# Editing a minibinder against a Clostridium aspartyl-tRNA amidotransferase

A methionine sits among lysines on a helical face of aspartyl-tRNA amidotransferase from Clostridium, offering a greasy patch in charged surroundings. A 76-residue minibinder meets this face with its second and third helices. All structures and binding outcomes here are computed, and none has been measured.

Target sequence: MLKEKLLEDLKDAMKTKNVNKKNAVQMVRTAILQIEKDKGIEVSDKQILGIVAKEVKTRKDAIAEYEQANREDLIEKANEEIKALEEYLPKQLTDEELVAEVKKVIEKLNATSMKDMGPVMKEAKATIGAQADGKRINEVVKSLLA

Starting binder sequence: SDEYEGLSEEEKREKMEKLLKKTEKRMEKSDDVEEVADEFLEEILEIGPDDDALLITMSDQAFLIVYSIKKRRAAQ

In silico complex, binder last:
């Protein structure tokens, strides 16, 4: 299960001094531990995928700021951490694959305009799941419905 | 690493716990709390306890502190 895999990967990353993987995995583990402590529940694999996706999004959002500051060192670190985190996610759709999947949703719902945005986003997130972040899905839906 | 040779597992644990307390104080003063936590982790790996569970516990505790500080700072 993902929780056990994260534990084993953290041990390995610490022993091999893989700093970027250690950081990425540790942050996911920390979020899991906080939720389990606060809510008295066991976090499911589905919830763990959501946490991983959030950690990826946080780093992708930060890269834009690092680009404006010309901080190539931070961009490289963020990209390496993203690469490590994405190994836990299902294979990410390419731009072409994402457009194709969103088109299928639009056709299924007979969506024609931005007024259909809500229903299209709901169905697209359900079908695509963790294979693309919500910002990517949103941008494609907007481009196709506009 | 030479500094830590010959320590018992309990002595290593005590040393890591003291280091964690010092690290927490450093985190409160630092703009980059994750960097301070990474420095702590490098130090506990040099201490080199035999028990992997102890290493993981110390890392988890340090990063729970990081999370708490970042959450508090984001609310300010």

Each candidate makes one edit to the running best, initially the starting binder.

## p.Asp38Asn

Binder Asp38, on helix 2, forms a salt bridge with target Lys22. What happens to binding with p.Asp38Asn?

It is predicted to improve, and the edit is carried forward. Asn38 hydrogen-bonds to target Lys22 and Asn23, suggesting that an amide, which both donates and accepts hydrogen bonds, suits this polar pair.

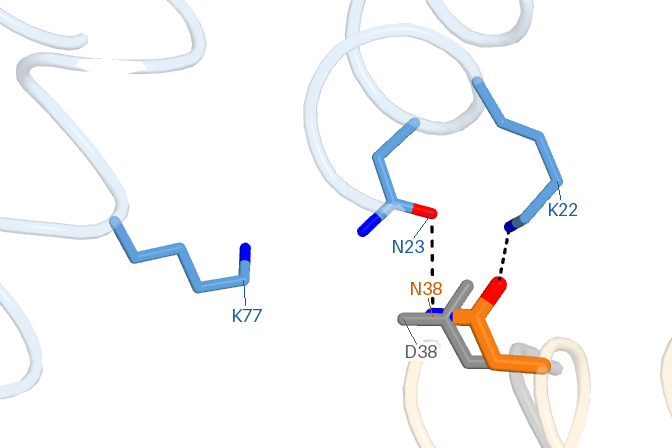
Binder edit p.Asp38Asn, with the old side chain gray, the new one orange, and target Lys22, Asn23 and Lys77 blue. These views use one predicted model apiece and draw its polar contacts as dashes; the text follows the consensus of the predictions, so the two can differ.

## p.Phe63Gln

Binder Phe63, on helix 3, lies against target Gln26, Met27 and Thr30. Would the p.Phe63Gln candidate bind more weakly than the running best, or more strongly?

Much more weakly, by prediction. No reliable bound arrangement emerges, probably because a flexible amide cannot replace the ring's broad packing surface.

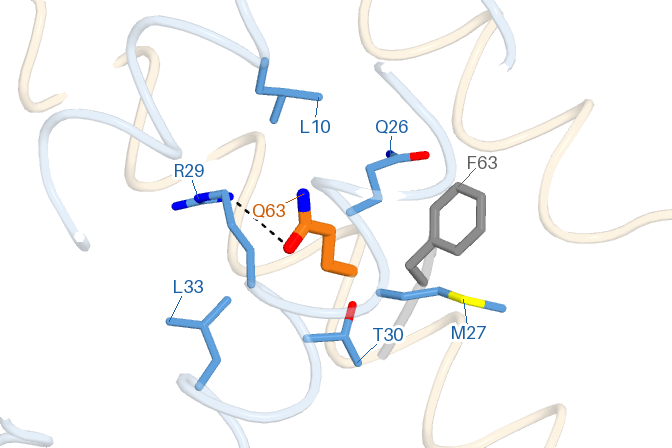
Edit p.Phe63Gln beside target Gln26, Met27 and Thr30.

## p.Asp52Leu

Binder Asp52, on helix 3, touches target Lys11 and forms a salt bridge with Lys15. True or false: p.Asp52Leu changes binding very little.

False; predicted binding deteriorates sharply. The binder cannot be placed with confidence, plausibly because leucine offers the lysines no opposite charge.

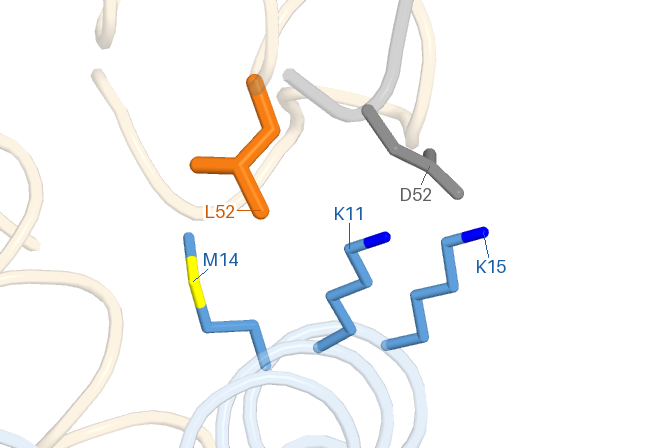
The p.Asp52Leu candidate laid onto the earlier pose, with target Lys11, Met14 and Lys15.

## p.Ile56Phe

Binder Ile56, on helix 3, nestles against target Leu7, Leu10 and Lys11. Does p.Ile56Phe help or hurt?

It hurts modelled binding badly. Phe56 keeps those neighbours and adds target Met14, but binder Ser59 loses Met14, and binder Asp52 switches its salt bridge from target Lys15 to Lys11. The ring may be too bulky to fit without disturbing nearby contacts.

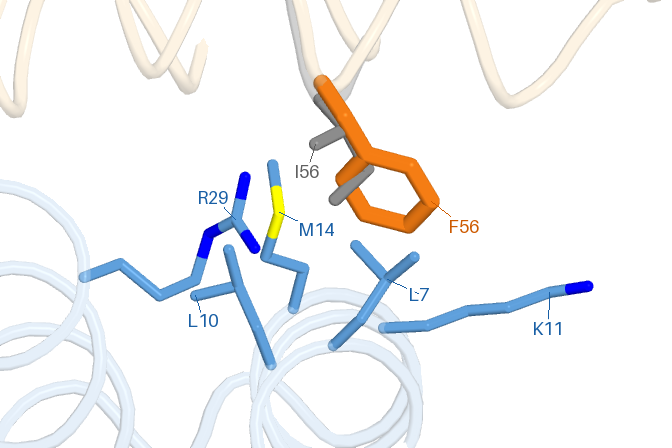
Edit p.Ile56Phe among target Leu7, Leu10, Lys11 and Met14.

## p.Asp60Lys

Binder Asp60, on helix 3, forms a salt bridge with target Arg29, hydrogen-bonds to Gln26 and touches Leu33. What is your verdict on p.Asp60Lys: a help, a hindrance, or neither?

A severe hindrance, in the prediction. No dependable complex appears, and the likely cause is a positive charge now facing target Arg29.

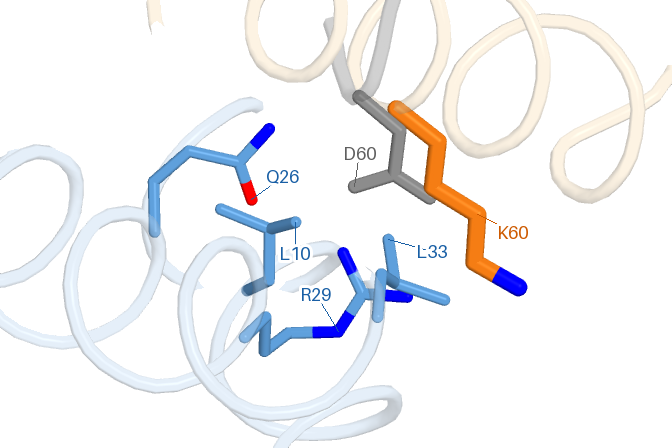
Edit p.Asp60Lys near target Gln26, Arg29 and Leu33.

## p.Asn38Tyr

Binder Asn38 hydrogen-bonds to target Lys22 and Asn23. What happens to binding if we go with p.Asn38Tyr?

It is expected to become far weaker. The binder's placement is uncertain; tyrosine presumably holds its polar group too far out to reproduce the compact amide's bonds.

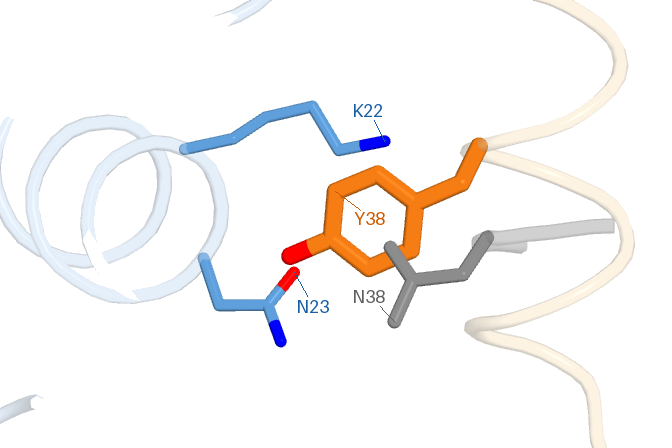
Edit p.Asn38Tyr beside target Lys22 and Asn23.

## p.Phe63Asp

Binder Phe63 covers target Gln26, Met27 and Thr30. Would p.Phe63Asp make binding weaker than in the running best, or stronger?

Far weaker, as computed. No convincing docked structure results. Aspartate probably sacrifices the ring's packing while bringing a charge that is costly to bury.

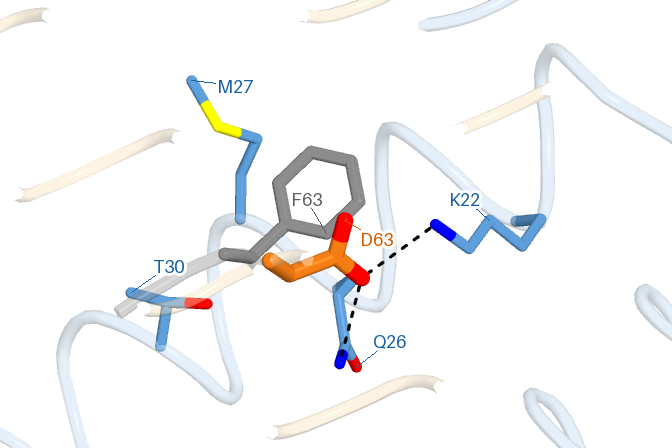
Edit p.Phe63Asp with target Lys22, Gln26, Met27 and Thr30.

## p.Asp52Val

Binder Asp52 rests against target Lys11 and pairs with the charge of Lys15. True or false: p.Asp52Val leaves binding nearly unchanged.

False; modelled binding falls steeply, with no trustworthy placement of the binder. Valine fares like the larger leucine, which points to the lost carboxylate more than to size.

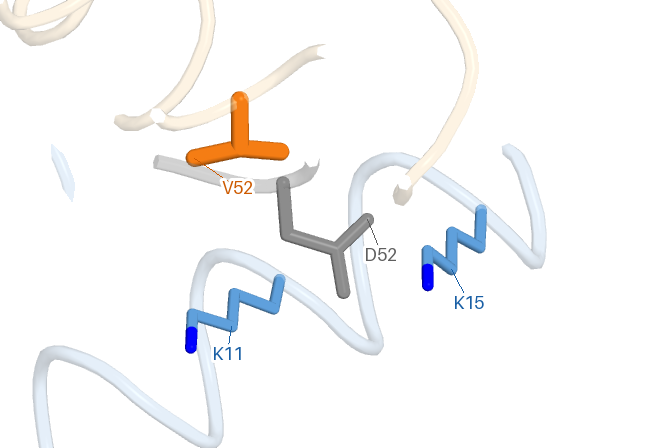
The p.Asp52Val candidate laid onto the earlier pose, with target Lys11 and Lys15.

## p.Phe63Trp

The ring of binder Phe63 contacts target Gln26, Met27 and Thr30. Does p.Phe63Trp help or hurt?

It helps predicted binding, and this candidate becomes the running best. Trp63 keeps target Gln26 and Met27 and exchanges Thr30 for Asn23, while binder Ser59 loses target Met14. The wider ring likely covers this stretch of helix better.

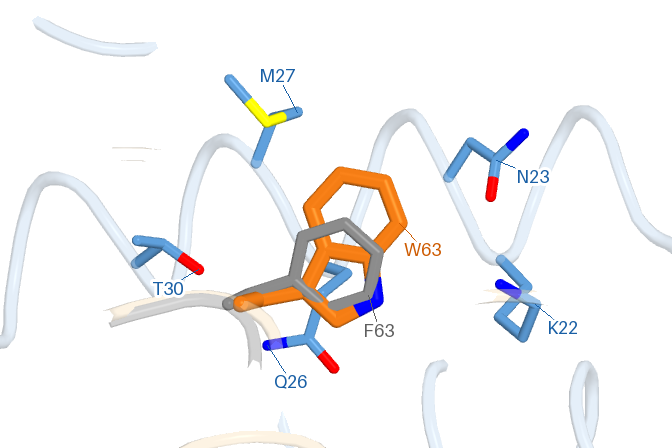
Edit p.Phe63Trp beside target Asn23, Gln26, Met27 and Thr30.

## p.Leu55Asp

Binder Leu55, on helix 3, only grazes target Met14 and Lys15. Is p.Leu55Asp a help, a hindrance, or neither?

A hindrance to computed binding. Asp55 just brushes target Met14 and forms no salt bridge with Lys15. Binder Leu41 loses Met14, although binder Asn38 gains a hydrogen bond to target Asn23. An unpaired charge may be unwelcome beside the methionine.

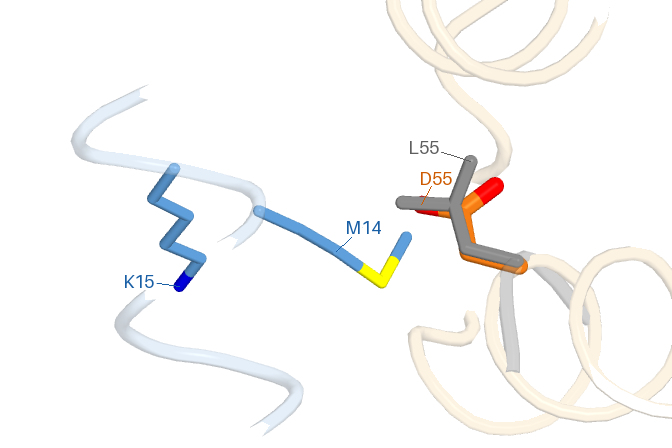
Edit p.Leu55Asp near target Met14 and Lys15.

## p.Leu41Arg

Binder Leu41, on helix 2, leans on target Met14 and Lys22. What happens to binding with p.Leu41Arg?

It is predicted to weaken. Arg41 keeps both contacts and hydrogen-bonds to target Asn23. Binder Asn38 moves its hydrogen bond from target Lys22 to Asn23, and binder Leu45 gains target Met14. Placing a positive charge beside Lys22 perhaps outweighs these additions.

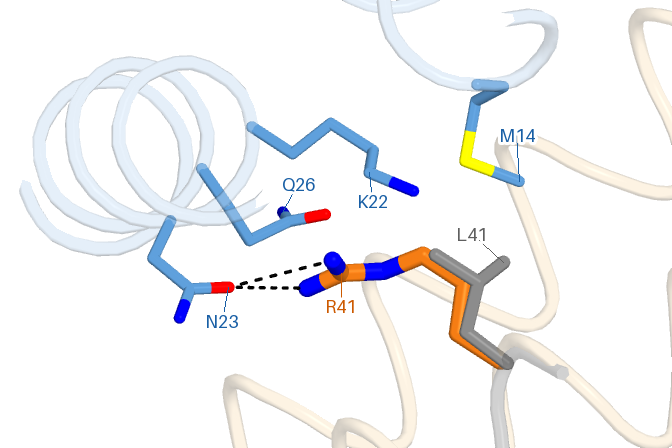
Edit p.Leu41Arg with target Met14, Lys22 and Asn23.

## p.Trp63Asn

Binder Trp63 spans target Asn23, Gln26 and Met27. Would the p.Trp63Asn candidate bind more weakly or more strongly?

Much more weakly, according to the prediction. The binder shifts, with Asn63 touching and hydrogen-bonding to target Thr30. Binder Glu34 loses its salt bridge with target Lys77 and meets Met27 instead. The ring apparently helps hold the helices in register.

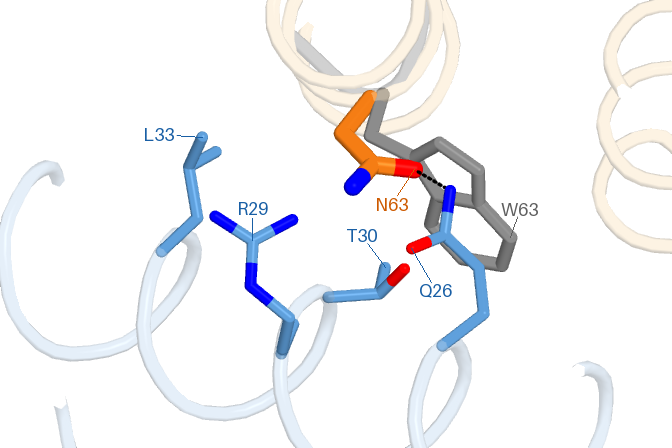
Edit p.Trp63Asn, with the old binder laid onto the new pose, near target Gln26, Arg29, Thr30 and Leu33.

## p.Leu64Thr

Binder Leu64, on helix 3, sits against target Thr30. True or false: p.Leu64Thr changes binding very little.

False; predicted binding improves, and the edit is kept. Thr64 makes only glancing contact with target Thr30 and Gln34. The contacts do not explain the gain, though a small polar residue may suit these polar neighbours.

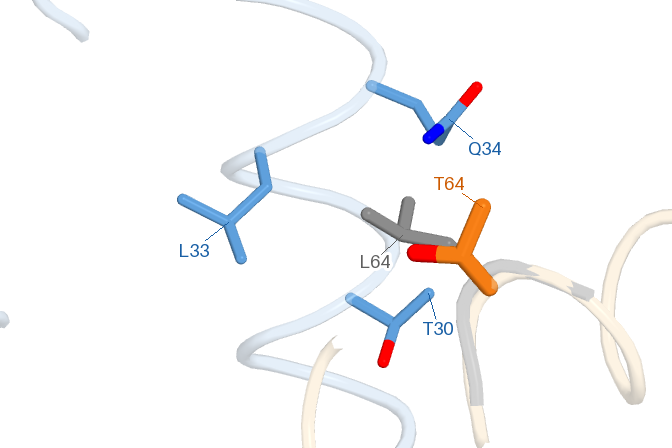
Edit p.Leu64Thr near target Thr30, Leu33 and Gln34.

## p.Trp63Asp

Binder Trp63 still lies across target Asn23, Gln26 and Met27. Does p.Trp63Asp help or hurt?

It hurts greatly in the prediction, leaving the bound arrangement unresolved. As with the other small or polar replacements here, lost aromatic packing is the likely cause.

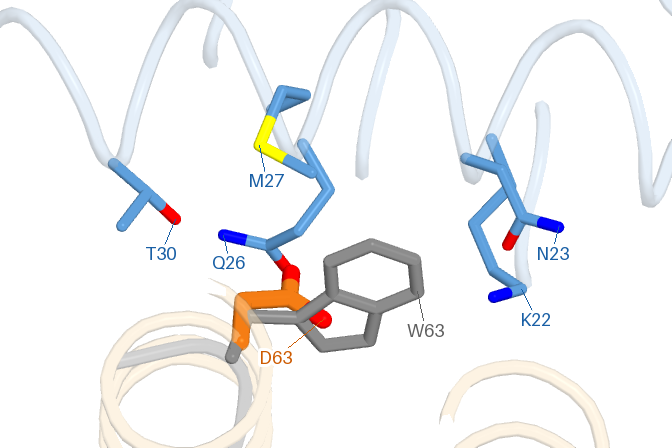
The p.Trp63Asp candidate laid onto the earlier pose, with target Asn23, Gln26 and Met27.

## p.Leu41Val

Binder Leu41 touches target Met14 and Lys22. What is your verdict on p.Leu41Val: a help, a hindrance, or neither?

Neither, really; computed binding is about the same, so the running best keeps leucine. Val41 holds both contacts, although binder Leu55 and Ile56 lose target Met14. A smaller nonpolar side chain seems adequate here.

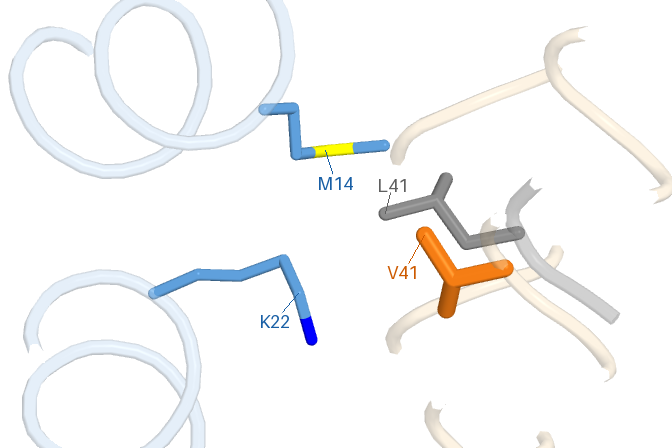
Edit p.Leu41Val beside target Met14 and Lys22.

## p.Ile56Trp

Binder Ile56 fits against target Leu7, Leu10, Lys11 and Met14. What happens to binding if we go with p.Ile56Trp?

It is expected to become much weaker. Trp56 loses target Leu7, binder Asp52 switches its salt bridge from target Lys15 to Lys11, and binder Asp60 loses its packing against target Arg29. New contacts from binder Asn38 to target Asn23 and binder Leu45 to target Met14 do not compensate. As with phenylalanine, excess bulk is the probable cause.

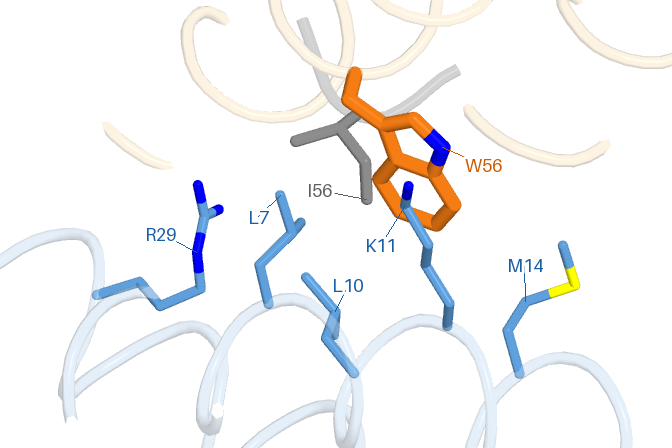
Edit p.Ile56Trp among target Leu7, Leu10, Lys11, Met14 and Arg29.

## The resulting design

The best design overall combines p.Asp38Asn, p.Phe63Trp and p.Leu64Thr. Its interface is modelled with confidence, and it is predicted to bind far better than the start.

Final binder sequence: SDEYEGLSEEEKREKMEKLLKKTEKRMEKSDDVEEVANEFLEEILEIGPDDDALLITMSDQAWTIVYSIKKRRAAQ

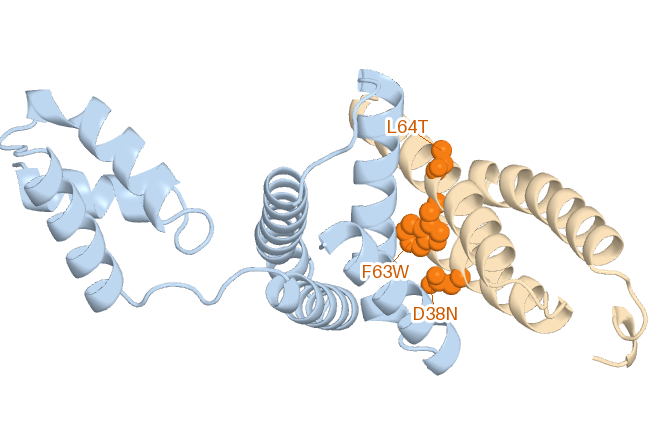
The whole final complex, with the target pale blue, the binder pale orange, and side chains that differ from the start as orange spheres.

## What this target wants from a binder

The predictions favor an interface carried largely by binder helix 3. They call for a broad aromatic at position 63, with tryptophan preferred, and a compact aliphatic such as isoleucine at 56, against target Leu7, Leu10, Lys11 and Met14. Aspartates at binder positions 52 and 60 supply partners for target Lys15 and Arg29.

Around these, the predictions favor a binder with a small amide at 38, leucine or valine at 41, leucine over aspartate at 55, and threonine over leucine at 64. Binder Ser59 hydrogen-bonds to target Gln26, binder Tyr67 rests on target Thr30 and Gln34, and binder Glu34 pairs with target Lys77 while lying near the like charge of Glu81, but no candidate tests these positions.

The binder changes to avoid, on these predictions, are removing the ring at 63, putting large rings at 38 or 56, giving up the acids at 52 or 60, and adding charge beside target Met14 at 41 or 55.